# Mutating an antibody against a truncated hemoglobin

The target is Group 1 truncated hemoglobin from Actinomycetes: MGEDTSDYERIGGGEAVRQVVGRFYELVLADPELADYFVGSDLVRLKRHQALLISQVLGGPAEYDGRALGAAHRGMGISSEHFGRVVVHLVAALREARVSEDIIGRVGDVLGGTKTEIVEA

The starting antibody Fv, with its heavy chain (HC) and light chain (LC) each numbered sequentially, is: VH: QVQLVQSGAEVKKPGASVKVSCKASGYTFTEYSIHWVRQAPGQGLEWMGYIFPKRGVAKYHQNFKDRVTMTRDTSISTAYMELSRLRSDDTAVYYCARDLRIKGIGIGFYYWGQGTTVTVSS VL: DIVMSQSPSSLSASVGDRVTITCKSSQSVYDDSLNKNWLAWYQQKPGKSPKLLIYWASSRQSGVPDRFSGSGSGTDFTLTISSLQPEDFATYYCQQAMTALTFGQGTKLEIK

All the structures and binding effects described here are computed predictions, and none has been measured.

## HC His35Trp, LC Ser33Trp and LC Leu101Asn

In which direction is binding pushed by tryptophan in place of both HC His35 and LC Ser33, with asparagine in place of LC Leu101? Sharply downward, by prediction.

LC Ser33 originally rests against target Tyr25 and hydrogen-bonds to target Lys47, while the other two residues only graze the target around Val39. The tryptophans may be too bulky, but the mutant has no reliable modelled complex to show it. The starting design remains the parent sequence.

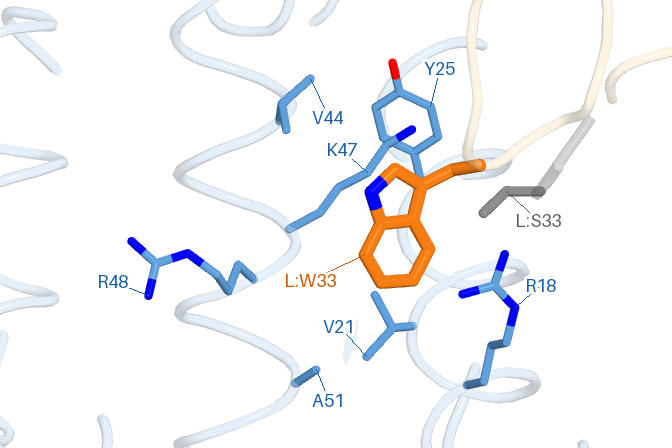
Tryptophan in place of LC Ser33, with the old side chain gray, the new one orange and target residues, including Tyr25 and Lys47, blue. In every panel, a dashed line is a polar contact in that particular model; the text goes by what most predictions agree on, which may be fewer bonds.

## HC Gly106Leu, LC Ser33Asp and LC Thr99Gly

What happens with leucine in place of HC Gly106, aspartate in place of LC Ser33 and glycine in place of LC Thr99? Binding is predicted to improve.

HC Leu106 reaches target Val39, where glycine had no lasting contact. LC Asp33 turns the hydrogen bond with target Lys47 into a salt bridge and lies against target Gly22 and Tyr25. LC Gly99 gives up packing against target Asp42, and HC Ile105 loses target Ala30. The added nonpolar contact and charge pairing plausibly outweigh these losses. All three mutations enter the parent sequence.

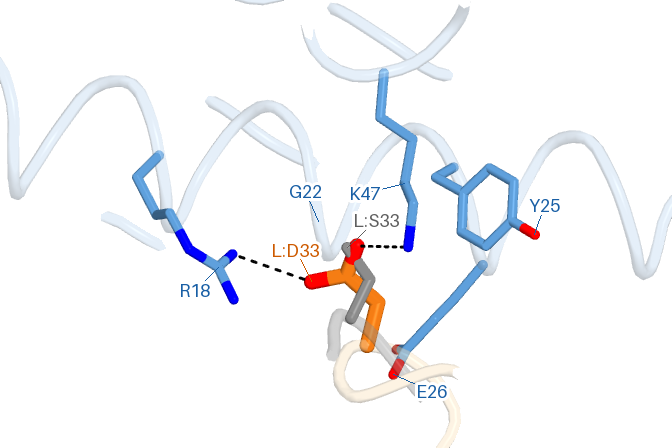
Aspartate in place of LC Ser33, near target Gly22, Tyr25 and Lys47.

## HC Arg55His, HC Lys103Arg and LC Asp33Asn

How would you rate histidine in place of HC Arg55, arginine in place of HC Lys103 and asparagine in place of LC Asp33? Very harmful, the prediction says.

In the parent sequence, HC Arg55 hydrogen-bonds to target His82, HC Lys103 brushes target Leu29 and Ala30, and LC Asp33 pairs with target Lys47. Neutral asparagine cannot keep that salt bridge, which may contribute, but the new contacts are uncertain. The mutations are dropped.

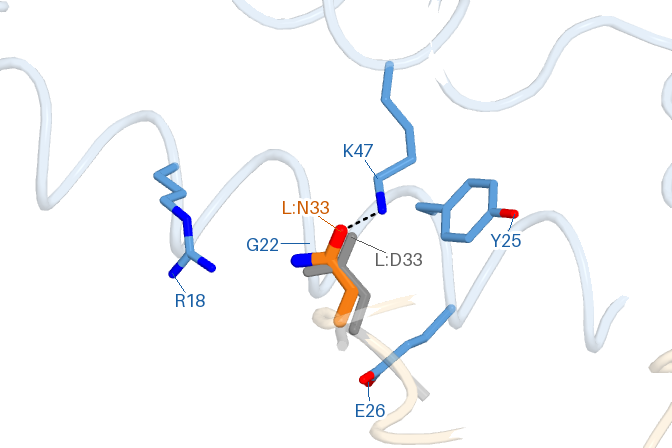
Asparagine in place of LC Asp33, near target Tyr25 and Lys47.

## HC Ile105Leu and HC Ile107Thr

Does leucine in place of HC Ile105, with threonine in place of HC Ile107, affect binding? It seems to: predicted binding weakens greatly.

HC Ile105 lies against target Leu29, and HC Ile107 has no stable partner on the target. No dependable complex emerges, and the old contacts do not explain so large a loss. Perhaps the isoleucines help shape their loop, CDR-H3. Both stay.

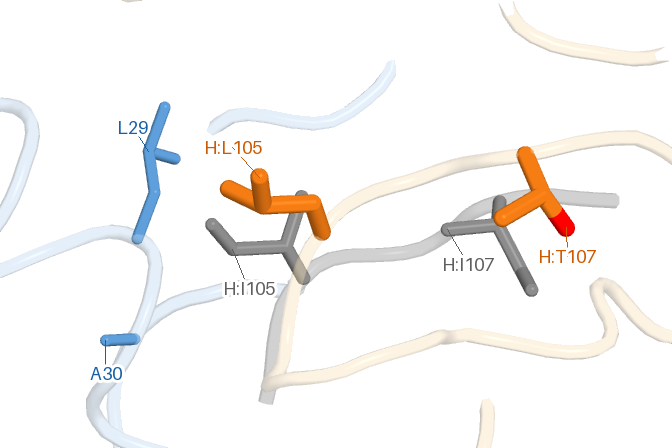
Leucine in place of HC Ile105 and threonine in place of HC Ile107, with target Leu29 and Ala30.

## LC Asp32Ser and LC Gly99Ser

How does the thermodynamic favourability of binding respond to serine in place of both LC Asp32 and LC Gly99? It is computed to fall steeply.

LC Asp32 forms salt bridges with target Arg18 and Lys47, which serine cannot do. LC Gly99 skims the target loop from Gly40 to Asp42, where a side chain might alter the fit. With no trustworthy placement of this binder, either could matter. The parent sequence stands.

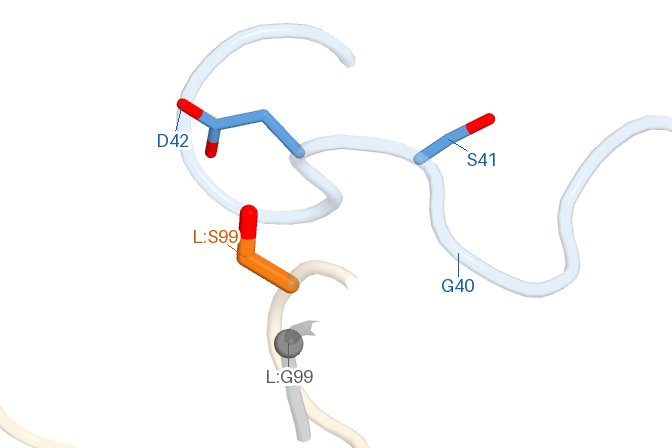
Serine in place of LC Gly99, beside target Gly40, Ser41 and Asp42.

## HC Arg55Gln and HC Asp99Lys

Which way does binding move with glutamine in place of HC Arg55 and lysine in place of HC Asp99? Far downward, according to the prediction.

HC Asp99 sits near the like charge of target Asp36, so lysine looks attractive on paper. Its long, charged side chain may not fit, however, and the design also removes the arginine that contacts target His82. The modelled complex is too uncertain to separate these possibilities, and neither mutation is kept.

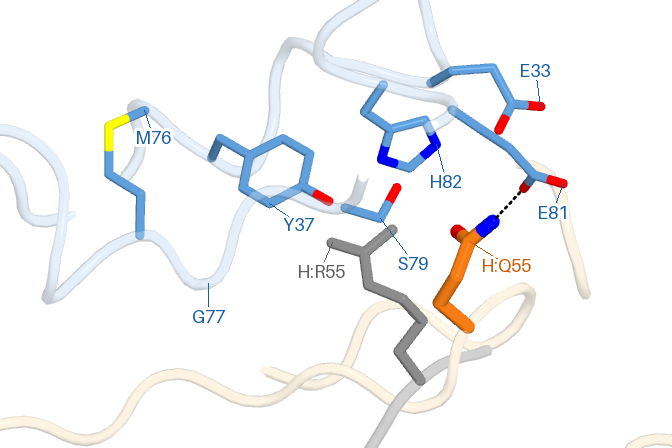
Glutamine in place of HC Arg55, near target Glu81 and His82.

## HC Val57Asn and HC Asp99Leu

What becomes of binding with asparagine in place of HC Val57 and leucine in place of HC Asp99? It is expected to improve.

HC Leu99 removes the negative charge near target Asp36 and settles against target Val39, suggesting that this spot suits a nonpolar side chain. HC Asn57 lightly touches target Tyr37, where valine made no consistent contact. Nearby, HC Arg101 trades its salt bridge with target Asp36 for packing against target Pro32, HC Leu106 gains target Ala35, and HC Arg55 loses its hydrogen bond to target His82. Both mutations join the parent sequence, their separate contributions unknown.

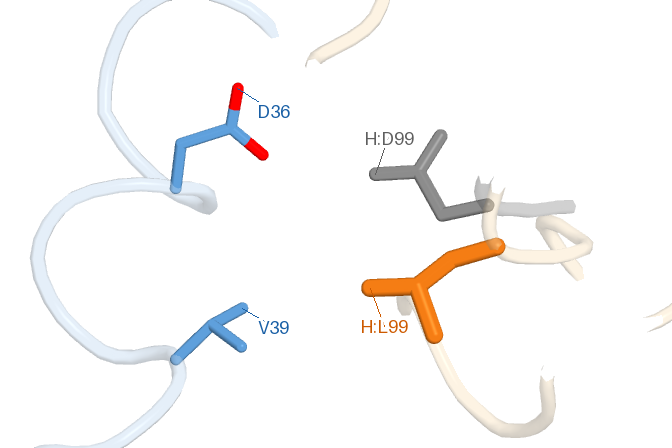
Leucine in place of HC Asp99, with target Asp36 and Val39.

## LC Asp31Ser and LC Leu34Arg

How should we judge serine in place of LC Asp31 and arginine in place of LC Leu34? Most likely very harmful to predicted binding.

LC Asp31 hydrogen-bonds to target Tyr25 and forms a salt bridge with target Lys47, while LC Leu34 covers target Tyr25 and Leu29. Removing an acid and adding a base probably makes this loop a poorer match for that lysine, although no convincing bound arrangement is available to check. We keep the parent sequence.

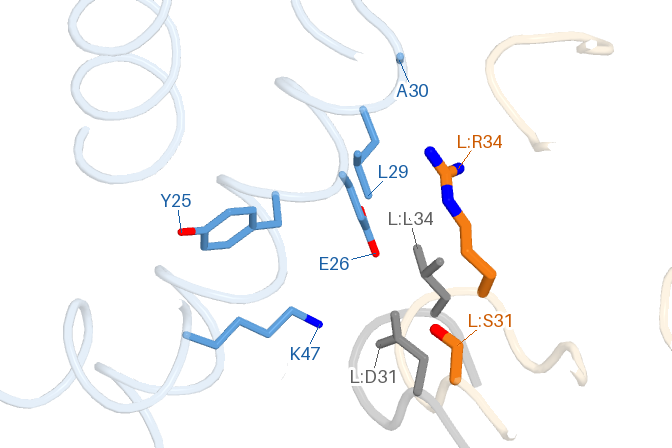
Arginine in place of LC Leu34 and serine in place of LC Asp31, near target Tyr25, Leu29 and Lys47.

## LC Asp33Gln and LC Met98Tyr

Does binding change with glutamine in place of LC Asp33 and tyrosine in place of LC Met98? Apparently so: it is predicted to weaken severely.

Glutamine lacks the charge that pairs LC Asp33 with target Lys47. LC Met98 bonds backbone to backbone with target Leu43, which tyrosine could also do unless its ring shifts the loop. The new interface cannot be modelled with confidence, and both mutations are set aside.

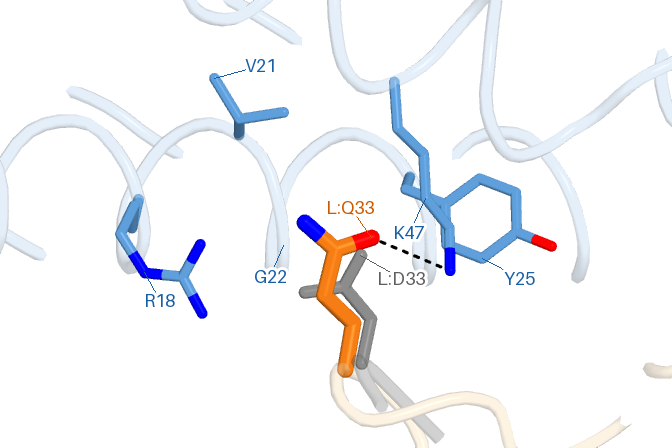
Glutamine in place of LC Asp33, near target Gly22, Tyr25 and Lys47.

## LC Leu34Thr and LC Gly99Tyr

What do threonine in place of LC Leu34 and tyrosine in place of LC Gly99 do to the favourability of binding? It drops a long way in the prediction.

Threonine offers less nonpolar surface to target Tyr25 and Leu29, and tyrosine puts a large ring where glycine just meets target Gly40 to Asp42. Lost packing and crowding are only inferences, since the binder finds no credible position. Neither mutation carries forward.

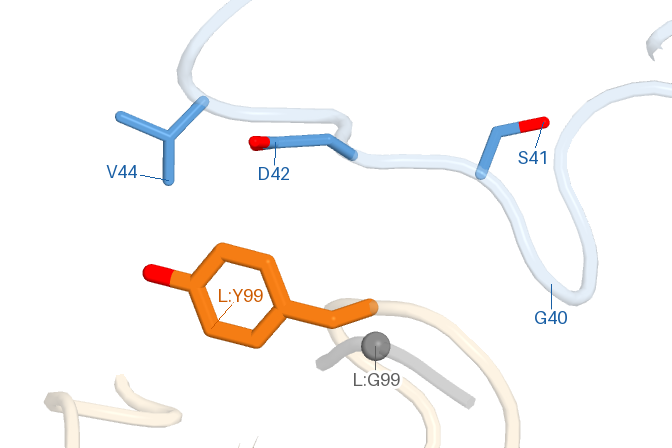
Tyrosine in place of LC Gly99, beside target Gly40, Ser41 and Asp42.

## HC Ser33Arg, HC Arg101Met and LC Asp33Leu

Where does binding go with arginine in place of HC Ser33, methionine in place of HC Arg101 and leucine in place of LC Asp33? Steeply down, as computed.

The parent sequence has HC Ser33 hydrogen-bonded to target Asp36, HC Arg101 against target Pro32, and LC Asp33 paired with target Lys47. Arginine may be too long for serine's role, and leucine cannot form a salt bridge. No reliable structure settles the cause, and the design is discarded.

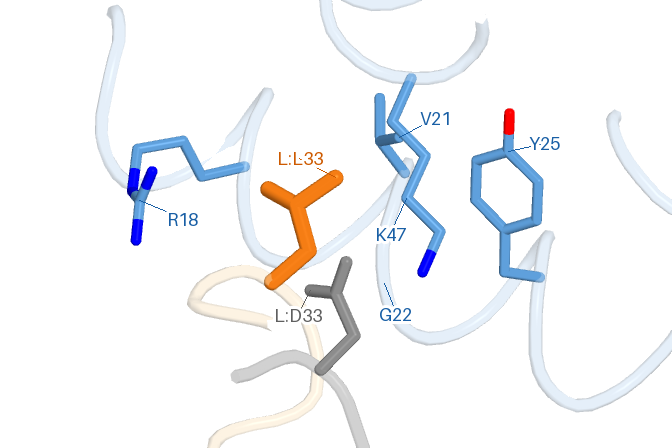
Leucine in place of LC Asp33, near target Tyr25 and Lys47.

## LC Asp33Tyr and LC Gly99Leu

What happens when the binder carries tyrosine in place of LC Asp33 and leucine in place of LC Gly99? Predicted binding deteriorates badly.

Tyrosine removes a charge facing target Lys47, and leucine adds bulk beside target Gly40 to Asp42. The resulting contacts are unclear. Every replacement of either residue so far has fared poorly, though always alongside other mutations. The parent sequence is unchanged.

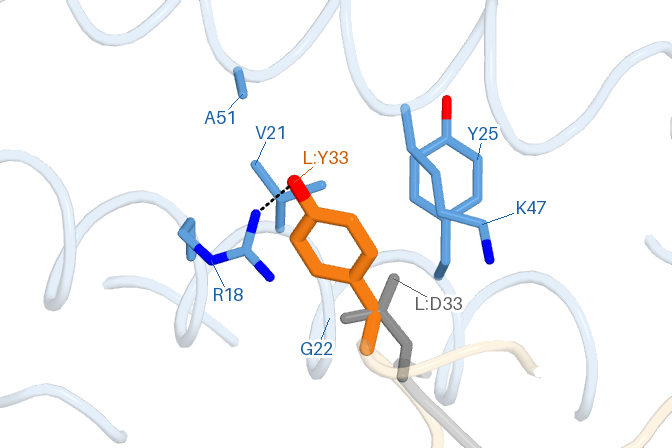
Tyrosine in place of LC Asp33, near target Arg18, Tyr25 and Lys47.

## HC Phe52Ile and HC Ala58Thr

How do you rate isoleucine in place of HC Phe52 and threonine in place of HC Ala58? Beneficial, by prediction.

HC Phe52 lies against target Asp36, whereas isoleucine contacts both Asp36 and Tyr37. HC position 58 makes no sustained contact before or after. HC Tyr50 gains hydrogen bonds to the backbone of target Tyr37 and Val39, and HC Ser33 gains packing against target Asp36, although LC Leu34 loses target Leu29. The smaller, branched side chain may let CDR-H2 sit closer, but threonine could help indirectly. Both enter the parent sequence.

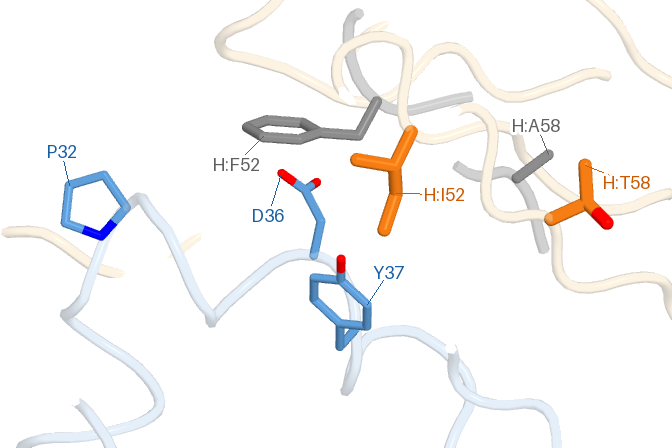
Isoleucine in place of HC Phe52 and threonine in place of HC Ala58, with target Pro32, Asp36 and Tyr37.

## HC Asn57Tyr and LC Asp31Glu

Is binding affected by tyrosine in place of HC Asn57 and glutamate in place of LC Asp31? It seems to be: modelled binding weakens.

In the current parent sequence, HC Asn57 hydrogen-bonds to target Tyr37 and the backbone of target Met76. Tyrosine touches both, plus target Gly75, but forms neither bond. LC Glu31 keeps the salt bridge to target Lys47 yet loses aspartate's hydrogen bond and packing with target Tyr25. The shorter side chains appear to place their polar groups better, and they stay.

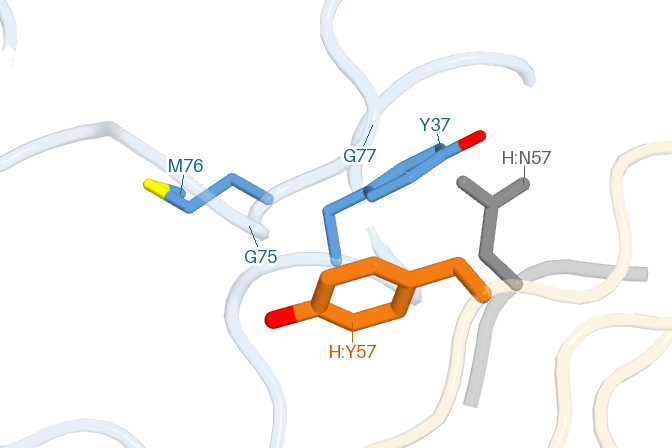
Tyrosine in place of HC Asn57, near target Tyr37, Gly75 and Met76.

## HC Glu31Tyr and LC Ala100Lys

How is the favourability of binding altered by tyrosine in place of HC Glu31 and lysine in place of LC Ala100? It is predicted to go down.

HC Glu31 only grazes target Asp36, and tyrosine adds just faint contact with target Pro32 and Glu33. LC Lys100 preserves alanine's backbone hydrogen bond to target Gly40. The cost may be indirect: although HC Arg55 gains target Ser79, HC Tyr50 and Asn57 lose hydrogen bonds to target Tyr37, and HC His35 loses packing against target Val39. Neither mutation is retained.

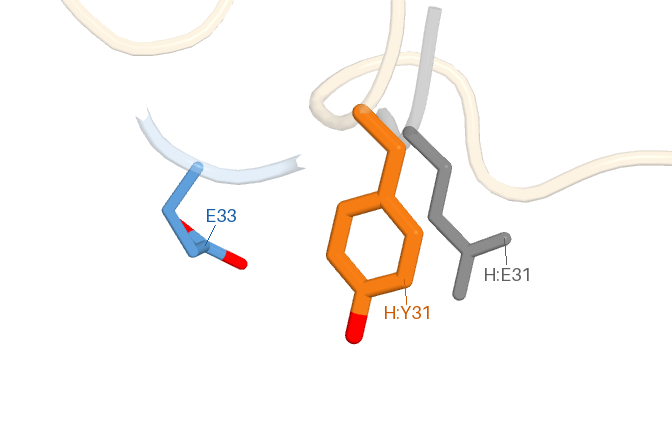
Tyrosine in place of HC Glu31, near target Glu33.

## HC Arg55His, HC Asn57Val and LC Asp33Asn

In which direction do histidine in place of HC Arg55, valine in place of HC Asn57 and asparagine in place of LC Asp33 push binding? Downward, in the prediction.

HC Arg55 by now forms a salt bridge with target Glu81, whereas histidine leans on target His82. Valine still touches target Tyr37 but lacks asparagine's hydrogen bonds. LC Asn33 keeps its packing while the salt bridge to target Lys47 becomes a hydrogen bond. Weaker polar interactions plausibly explain the decline, and the parent sequence holds.

Two of these mutations fared much worse earlier, alongside arginine in place of HC Lys103. Either that arginine or the different surrounding sequence could account for the gap.

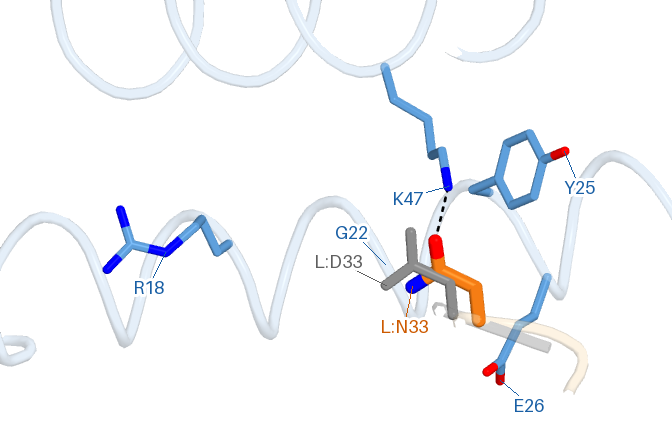
Asparagine in place of LC Asp33, with target Gly22, Tyr25 and Lys47.

## HC Gly104Tyr and HC Leu106Met

What happens to binding with tyrosine in place of HC Gly104 and methionine in place of HC Leu106? It is expected to deteriorate.

Tyrosine lies against target Ala30 and Pro32, where glycine hardly touched the target, and methionine contacts target Val39 instead of Ala35 and Asp36. HC Arg101 regains its salt bridge to target Asp36, but HC Asn57 loses target Tyr37 and LC Asp32 loses its salt bridge to target Lys47. New local packing seems to come at the expense of contacts farther away, and both mutations are dropped.

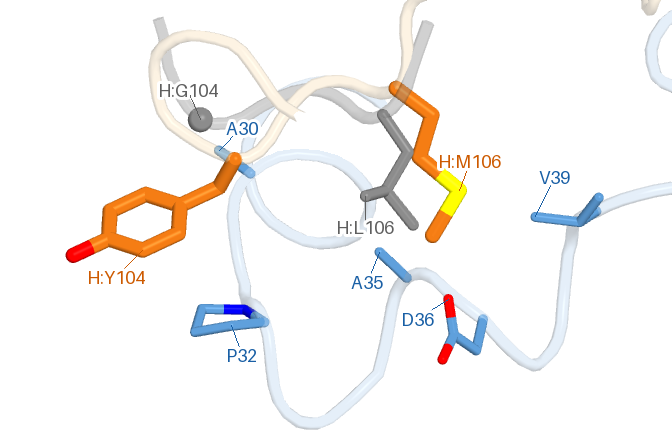
Methionine in place of HC Leu106 and tyrosine in place of HC Gly104, near target Ala30, Pro32, Ala35, Asp36 and Val39.

## The resulting design and what the target favours

The best design overall is the parent sequence carrying HC Ile52, Asn57, Thr58, Leu99 and Leu106 with LC Asp33 and Gly99. It is predicted to bind far better than the start, and its interface is modelled with moderate confidence.

Its sequence is: VH: QVQLVQSGAEVKKPGASVKVSCKASGYTFTEYSIHWVRQAPGQGLEWMGYIIPKRGNTKYHQNFKDRVTMTRDTSISTAYMELSRLRSDDTAVYYCARLLRIKGILIGFYYWGQGTTVTVSS VL: DIVMSQSPSSLSASVGDRVTITCKSSQSVYDDDLNKNWLAWYQQKPGKSPKLLIYWASSRQSGVPDRFSGSGSGTDFTLTISSLQPEDFATYYCQQAMGALTFGQGTKLEIK

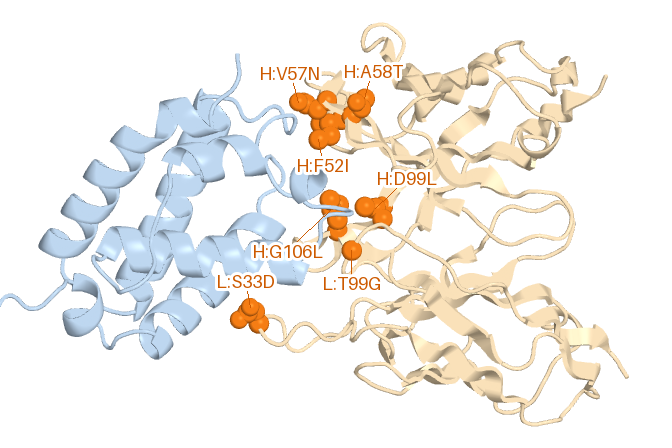
The whole final complex, with the target pale blue, the binder pale orange and side chains that differ from the start as orange spheres.

What, then, does this target want? Around target Arg18, Tyr25 and Lys47, the predictions favour short acidic side chains at LC positions 31, 32 and 33, with nonpolar LC Leu34 beside them.

Along target Ala35 to Val39, they favour aliphatic packing from HC Ile52, Leu99 and Leu106, and hydrogen bonds from HC Ser33, Tyr50, Asn57 and Lys59. The positive HC Lys54 and Arg55 meet target Glu33 and Glu81. LC Met98 and Ala100 bond through their backbones to target Leu43 and Gly40, with glycine favoured between them.

Because the mutations came in groups, each preference is an inference. Taken together, the predictions argue against neutralising or lengthening the LC aspartates, placing a charge at HC position 99, enlarging LC Gly99, and trading the hydrogen bonds around target Tyr37 for bulk.